Side-chain swaps in an antibody Fv against a SHOCT domain-containing protein

The starting design is an antibody Fv, modelled with its heavy-chain loops against a mostly helical surface of a SHOCT domain-containing protein from the Terrabacteria group. All structures and binding outcomes here come from prediction, and none from measurement.

Target, possibly one domain of the full protein: MNFFRQLKEIFFMGHLSDLEKQMIERIDQAQDPELKQMYSELEKMLQRGTISEKGYAKMKAMIEERFYV

Starting Fv: VH: QVQLVQSGAEVKKPGSSVKVSCRASGGTLDKGMLSWVRQAPGQGLEWMGGIIAPLDSTHYAQKFQGRVTITADASTSTAYMELSSLRSEDTAVYYCARAVRLDPSSSSRYNIGMDYWGQGTLVTVSS VL: AIRMTQSPSSVSASVGDRVTITCRASQSIDEGLAWYQQKPGKAPKLLIYSASNLHSGVPSRFSGSGSGTDFTLTISSLQPEDFATYYCQQIYELPWTFGPGTKVDIK

This is the structural model for those sequences.
């Protein structure tokens, strides 16, 4: 990971809500059943405004990457 | 040993639909992205879309958005690709291929490749 | 979507020749590149992933290099079974895209 990319990732995290940061931490620790449950809820949370478009995109990608194993 | 076995060749008329199946024998669809890639006669490879079956998560190339539907049935370990409103330009060999992480010991997000491919299904669209 | 180009479109070569194929991305894709070999009537076969990592069972005469926008596939000493079409593919972001292919023919 190059220096510019690292800085971009740090900056992106700074625009996330406390809820979104907590959810991201939970994704890192969760097992497949919880990941599937969280994934299924993301779109509804976005529609209700509970999470941002940025948070939705990041969490969606994070969960999907766990299933390439 | 994972194998991807596709349904047989089809001849279709313009305006109709085709549904191609891809069965994973000796393995499962619960890992990676099961993708569909087509190749028109004498042409290159074109990624159409894919599914991460455990998440029921689909992604489509813009060119095919609205005409292609990719699904999976975990109970039969089978994925499907349905292409509607067929035109003569849709004449091609259609491949399914599994994209997975190829080096689990590495944290690199780029250790992904299509390591298993089906045999291909020729779909001919003519009047 | 990220456009991929390949050069040359075809090359005529003899057994034993060193063959180099290039692939260029329309934006940086870091190391998110795979190479495939395809023979007529057959499905593609994965050769290289992550720009430079040799897939299991692929002969060591194949190698890949590059990062960012410019990538190469090298066959150090062409063998009869290497006459085929070679495709690069970016896996950096969806939708994934392939290069147009490079055909390696017998001279």
């Amino acid at each position: 990971m190059n220096f510019f990319r690292q800085l971009k990732e740090i900056f992106f995290m700074g625009h996330l809500s406390d809820l979104e940061k907590q959810m991201i931490e939970r994704i890192d620790q969760a097992q497949d059943p919880e990941l599937k449950q969280m994934y299924s809820e993301l779109e509804k949370m976005l529609q209700r405004g509970t999470i941002s478009e940025k948070g939705y995109a990041k969490m969606k990608a994070m969960i999907e990457e766990r299933f390439y194993v | 040993q994972v194998q991807l076995v596709q349904s047989g060749a089809e001849v279709k008329k313009p305006g109709s639909s085709v549904k191609v199946s891809c069965r994973a024998s000796g393995g499962t669809l619960d890992k990676g992205m099961l993708s569909w890639v087509r190749q028109a006669p004498g042409q290159g490879l074109e990624w159409m879309g894919g599914i991460i079956a455990p998440l029921d998560s689909t992604h489509y190339a813009q060119k095919f958005q609205g005409r292609v539907t990719i699904t999976a049935d975990a109970s039969t370990s089978t994925a499907y690709m349905e292409l509607s409103s067929l035109r003569s330009e849709d004449t091609a060999v259609y491949y399914c291929a599994r994209a997975v992480r190829l080096d689990p010991s590495s944290s690199s997000r780029y250790n992904i490749g299509m390591d298993y491919w089906g045999q291909g299904t020729l779909v001919t669209v003519s009047s | 979507a990220i456009r991929m180009t390949q050069s040359p479109s075809s090359v005529s070569a003899s057994v034993g020749d060193r063959v180099t194929i290039t692939c260029r991305a329309s934006q940086s894709i870091d190391e998110g590149l795979a190479w495939y070999q395809q023979k007529p009537g057959k499905a593609p076969k994965l050769l290289i992933y992550s720009a430079s990592n040799l897939h299991s069972g692929v002969p060591s005469r194949f190698s890949g290099s590059g990062s960012g926008t410019d990538f190469t596939l090298t066959i150090s000493s062409l063998q009869p079974e290497d006459f085929a079409t070679y495709y690069c593919q970016q896996i950096y972001e969806l939708p994934w895209t392939f290069g147009p292919g490079t055909k390696v023919d017998i001279k």

H: and L: mark the binder's heavy and light chains, each numbered sequentially, and unprefixed residues are the target's.

In CDR-H2, H:L55 sits among K36, Y39, I63, E64 and F67. H:P54 rests on F67, and H:I52 on E64 and Y68. H:S57 hydrogen-bonds to Y39 and E64, and H:H59 to E64. H:M33, H:I112 and L:W96 gather around Y68, while H:G32 and H:R101 make backbone-to-backbone hydrogen bonds with F67 and Y68 respectively. H:R109 forms a salt bridge with E65 but lies near the like-charged R5, which hydrogen-bonds to L:Y92.

Each variant is built on and compared with the baseline, the best design so far.

1. Here H:L55→F/L:Y92→L sharply lowers predicted binding. The model cannot place the variant reliably, so only the old contacts guide us. Phenylalanine may be too bulky for the leucine's site between Y39, I63 and F67, and leucine at L:92 lacks the hydroxyl to bond with R5. The starting design remains the baseline.

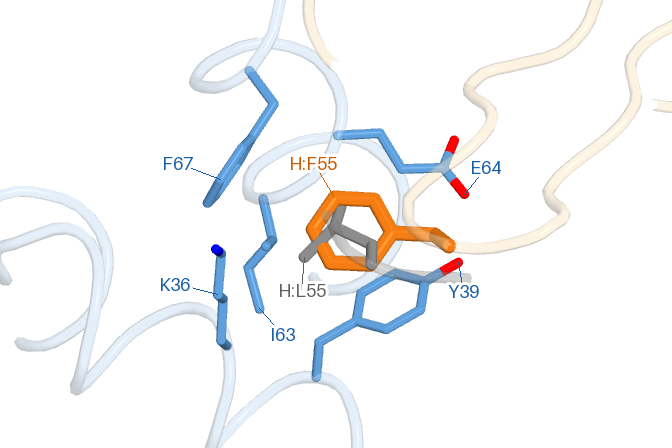
H:L55→F beside K36, Y39, I63, E64 and F67, with the old side chain gray, the new one orange and the target's residues blue. These views use one predicted model apiece and draw its polar contacts as dashes; the discussion ignores those that don't recur across predictions.

2. Grafting H:I52→N/H:L55→R onto the baseline greatly loosens its modelled grip, and no dependable pose emerges. Both swaps put polar groups where aliphatic side chains covered the surface around F67 and Y68. The arginine could also be repelled by K36.

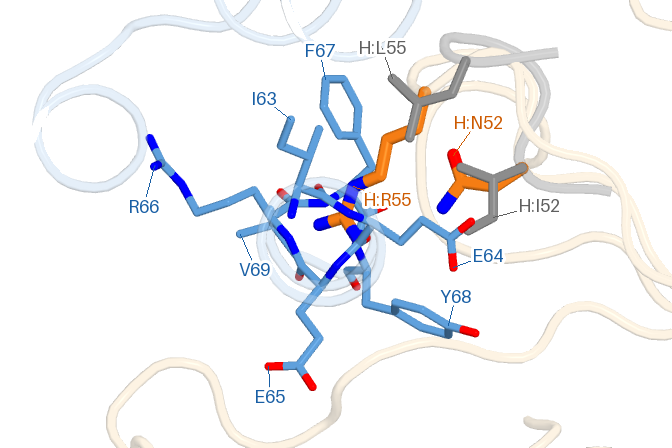
H:I52→N/H:L55→R laid onto the baseline pose, near I63, E64, F67 and Y68.

3. H:L55→F/L:Y92→D leaves the predicted hold far looser, with the placement uncertain. Aspartate could in principle pair with R5, but it gives up the ring that lay against that arginine. The phenylalanine shared with variant 1 is a suspect, though L:Y92 is lost both times too.

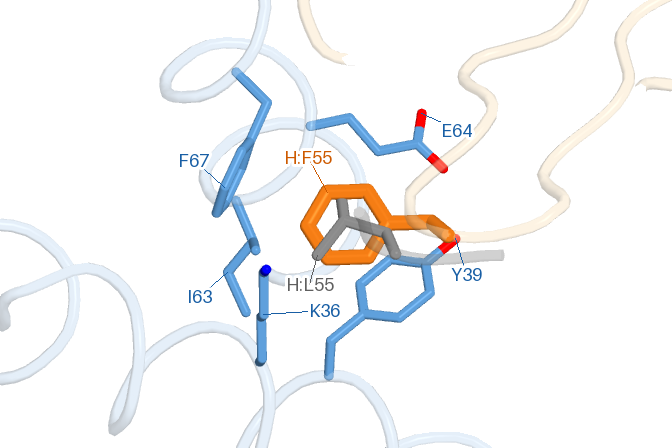
H:L55→F with K36, Y39, I63, E64 and F67.

4. For H:L55→Y/H:I112→K, computed binding deteriorates badly. There is no trustworthy structure to inspect, but tyrosine brings a ring and a hydroxyl into the leucine's site, while lysine puts a charge where isoleucine met Y68. Either could spoil a nonpolar contact.

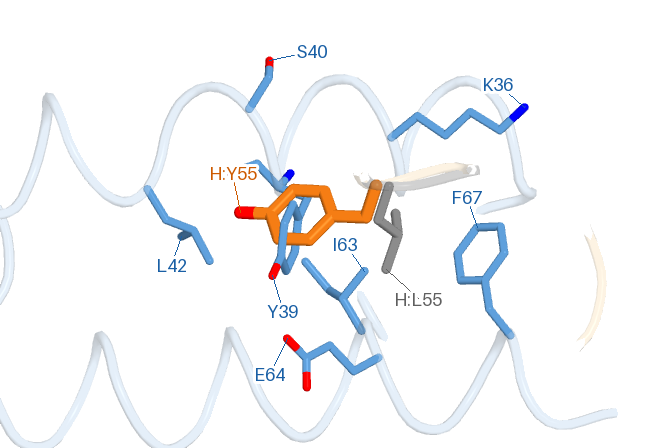
H:L55→Y laid onto the baseline pose, among K36, Y39, I63, E64 and F67.

5. H:P54→Y/H:S57→R likely makes a much looser binder, and its position on the target is unresolved. Proline touched F67 and restrained the CDR-H2 backbone, and serine fitted close against Y39 and E64. Much larger side chains may crowd this loop, even though arginine complements the charge of E64.

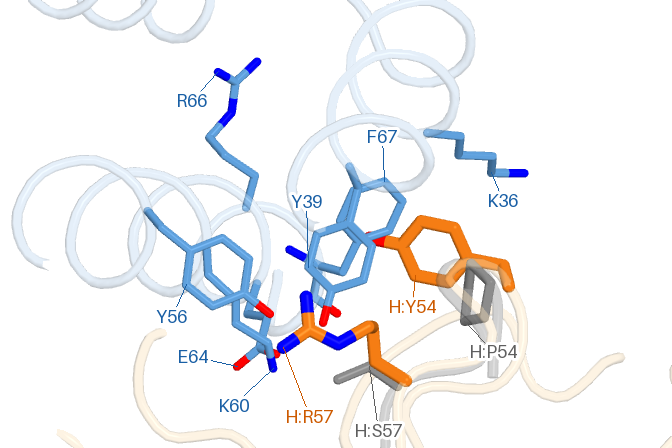
H:P54→Y/H:S57→R laid onto the baseline pose, near Y39, K60, E64 and F67.

6. With H:S57→V/H:I112→T in place, predicted engagement is far worse, and the model finds no convincing pose. Valine replaces the serine's hydrogen-bonding hydroxyl with branched bulk beside Y39 and E64. Threonine offers Y68 less nonpolar surface than isoleucine did, so either swap may contribute.

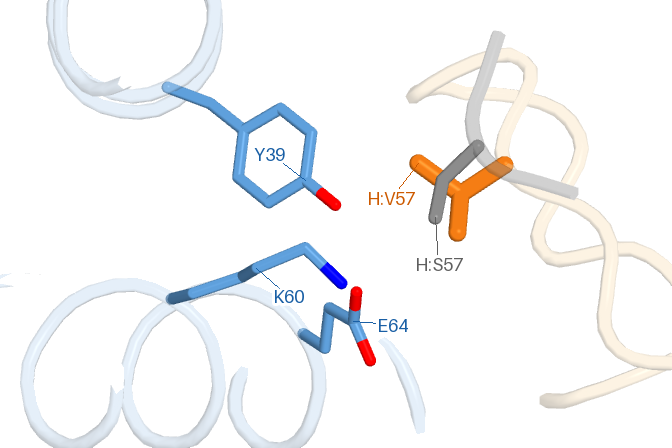
H:S57→V beside Y39, K60 and E64.

7. Here H:L55→F/H:V100→I lowers computed binding steeply, again without a reliable placement. H:V100 only grazed Y68, and isoleucine is a modest change. Since L:Y92 is intact this time, suspicion of the ring at H:55 grows, although an effect on CDR-H3 cannot be excluded.

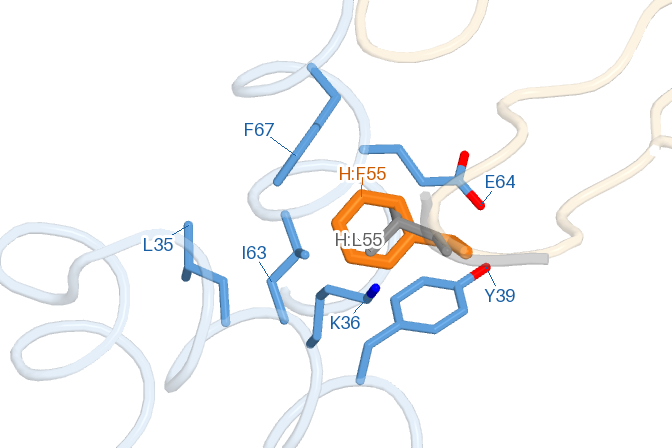
H:L55→F amid L35, K36, Y39, I63, E64 and F67.

8. Grafting H:S57→G/L:I91→F onto the baseline improves its predicted grip. Glycine gives up the hydrogen bonds to Y39 and E64 and only brushes Y39, and L:91 makes no lasting target contact before or after. Elsewhere, H:R101 gains a hydrogen bond to the E65 backbone. The Fv may settle better with more room in CDR-H2 or altered internal packing, but the two effects cannot be separated. Both swaps enter the new baseline.

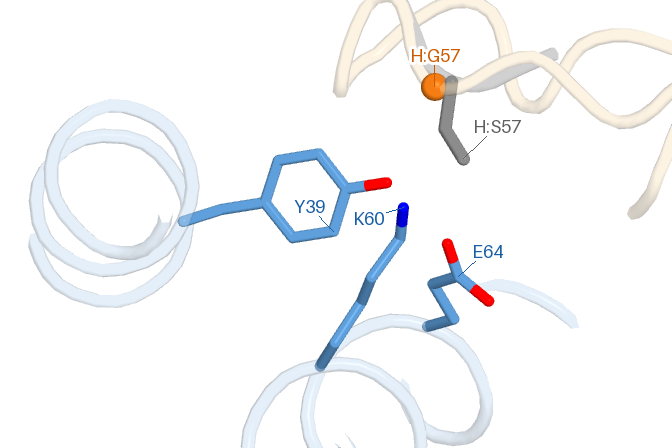
H:S57→G beside Y39, K60 and E64.

9. H:I52→R/H:P54→S leaves the modelled hold much looser and the pose in doubt. In this baseline H:I52 lies against F67 as well as E64 and Y68, with H:P54 also on F67. As in variant 2, polar replacements probably suit this aromatic patch poorly.

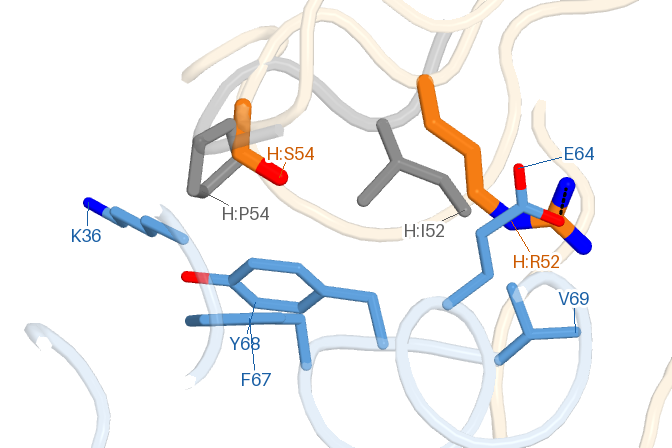
H:I52→R/H:P54→S near E64, F67 and Y68.

10. For H:L55→I/H:R101→F, predicted binding deteriorates, and the pose shifts. Isoleucine keeps K36, Y39, E64 and F67 but no longer reaches I63, perhaps because it branches closer to the backbone. Phenylalanine lies against E65, Y68 and V69 and preserves the main-chain bond to Y68, but loses the arginine's hydrogen bond to the E65 backbone. Either loss could outweigh the added packing.

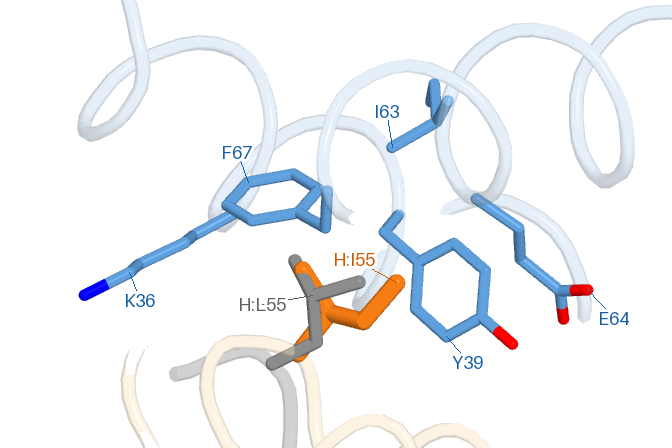
H:L55→I with K36, Y39, I63, E64 and F67.

11. H:L55→V/H:G57→R likely makes a far looser binder, one the model cannot seat with any certainty. Valine may be too short to fill the leucine's site. Arginine, as in variant 5, asks for room beside Y39 that may not exist.

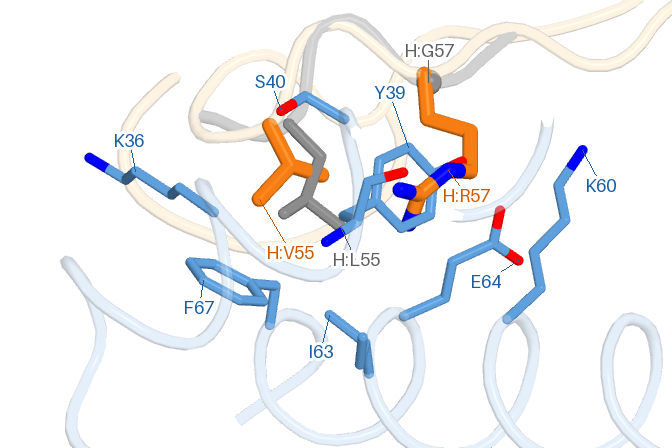
H:L55→V/H:G57→R laid onto the baseline pose, near Y39, K60, I63, E64 and F67.

12. With H:L55→M/H:H59→Y in place, the target is predicted to be engaged far worse, with no well-defined pose. Methionine is hydrophobic but lacks the leucine's branched shape. Histidine both touched and hydrogen-bonded to E64, an arrangement the longer tyrosine may not reproduce.

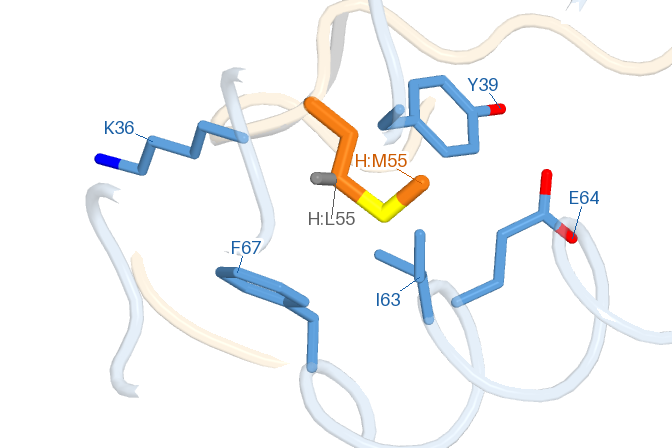
H:L55→M laid onto the baseline pose, among K36, Y39, I63, E64 and F67.

13. Here H:R109→K/L:W96→L keeps predicted binding about steady. Lysine only skims K8 and E65, giving up the salt bridge but also the close approach to R5. Leucine loses the tryptophan's contact with Y68, and H:R101 loses its bond to the E65 backbone. Relief of charge repulsion might offset this, but the contacts do not fully explain the tie. Neither swap is kept.

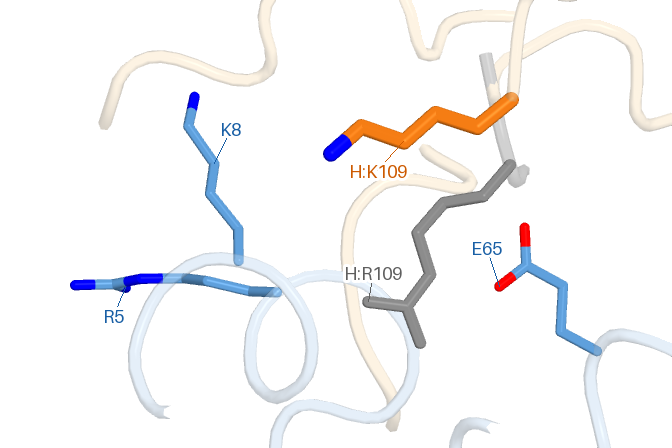
H:R109→K near R5, K8 and E65.

14. Grafting H:P54→R/H:L55→F onto the baseline severely loosens its computed grip, leaving no credible placement. Both residues lay against F67. The suspect phenylalanine is now joined by the loss of proline's rigidity and a positive charge that may come near K36.

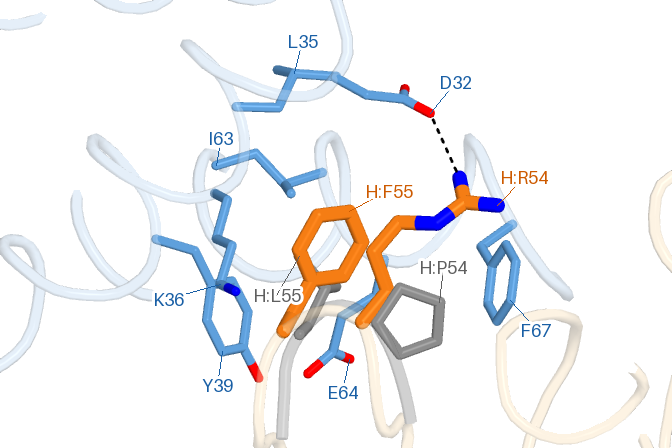
H:P54→R/H:L55→F near D32, K36, Y39, I63 and F67.

15. H:N111→Y/L:W96→V leaves the predicted hold tighter. Neither new side chain makes a persistent target contact, and the tryptophan's contact with Y68 is gone, but L:F91 now lies against Y68. Removing the large indole may let those rings meet, while H:Y111 could help indirectly by supporting CDR-H3. Neither can be credited alone, and both join the baseline.

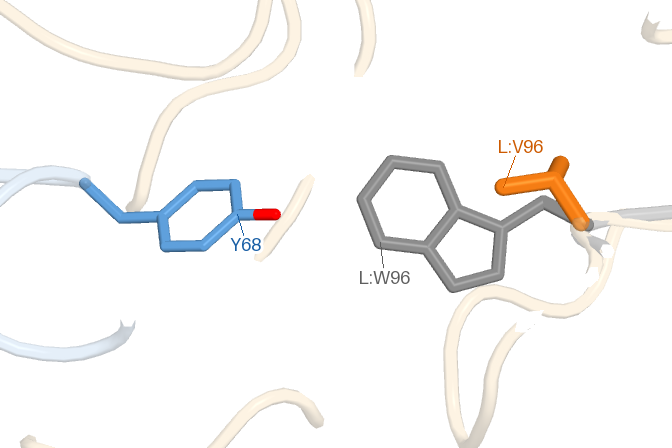
L:W96→V beside Y68.

16. For H:P54→K/H:R109→L, modelled binding deteriorates. Lysine still touches F67, but the pose moves and H:I52 loses its own contact with that ring. Leucine trades the E65 salt bridge for a nonpolar contact with F4, which apparently does not make up for the combined losses. The baseline stands.

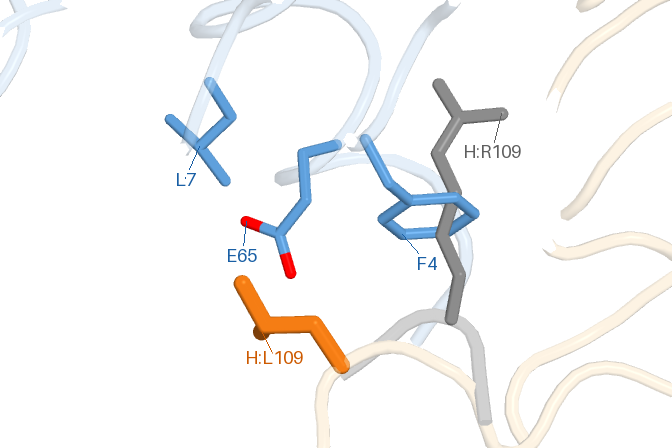
H:R109→L near F4, L7 and E65, with the old binder laid onto the new pose.

17. H:G57→S/L:F91→M likely makes a looser binder. Serine recovers its hydrogen bonds to Y39 and E64, and methionine still contacts Y68. However, H:H59 no longer nestles against E64, and H:R109 loses its salt bridge with E65. Serine may nudge the neighbouring contacts out of register, or methionine may support Y68 less well than a ring. Neither swap is kept.

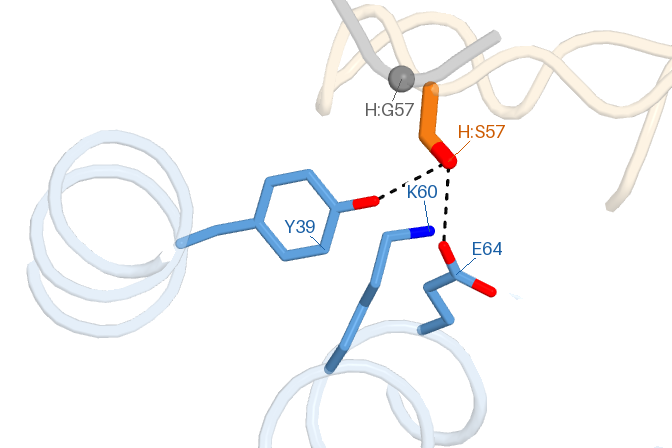
H:G57→S beside Y39, K60 and E64.

The best design overall is variant 15, which carries H:S57→G/H:N111→Y/L:I91→F/L:W96→V. It is predicted to bind far better than the start, although confidence in its modelled interface is only moderate.

Final Fv: VH: QVQLVQSGAEVKKPGSSVKVSCRASGGTLDKGMLSWVRQAPGQGLEWMGGIIAPLDGTHYAQKFQGRVTITADASTSTAYMELSSLRSEDTAVYYCARAVRLDPSSSSRYYIGMDYWGQGTLVTVSS VL: AIRMTQSPSSVSASVGDRVTITCRASQSIDEGLAWYQQKPGKAPKLLIYSASNLHSGVPSRFSGSGSGTDFTLTISSLQPEDFATYYCQQFYELPVTFGPGTKVDIK

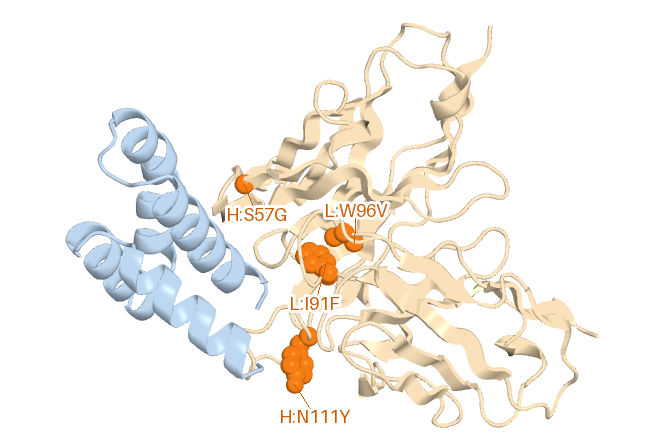
The final complex, with the target pale blue, the binder pale orange and the side chains that differ from the start as orange spheres.

The predictions favor a binder that covers F67 and Y68 with nonpolar side chains and hydrogen-bonds to their backbone through H:G32 and H:R101. They favor leucine at H:55, reaching Y39, I63 and F67, with H:I52 and H:P54 beside it. Around Y68 they favor H:M33, H:I112 and phenylalanine at L:91, accompanied by valine at L:96 and tyrosine at H:111. Glycine at H:57 features in the best designs despite the hydrogen bonds it forfeits.

The acidic residues alongside take polar partners: H:H59 for E64, H:R101 for the E65 backbone and H:R109 for the E65 side chain, though that salt bridge was absent from a variant that tied.

The predictions argue against replacing H:L55, especially with a ring, against polar or charged residues at H:52 and H:112, against losing the proline at H:54, and against bulk at H:57. Every swap came paired with another, so these preferences are inferred from combinations.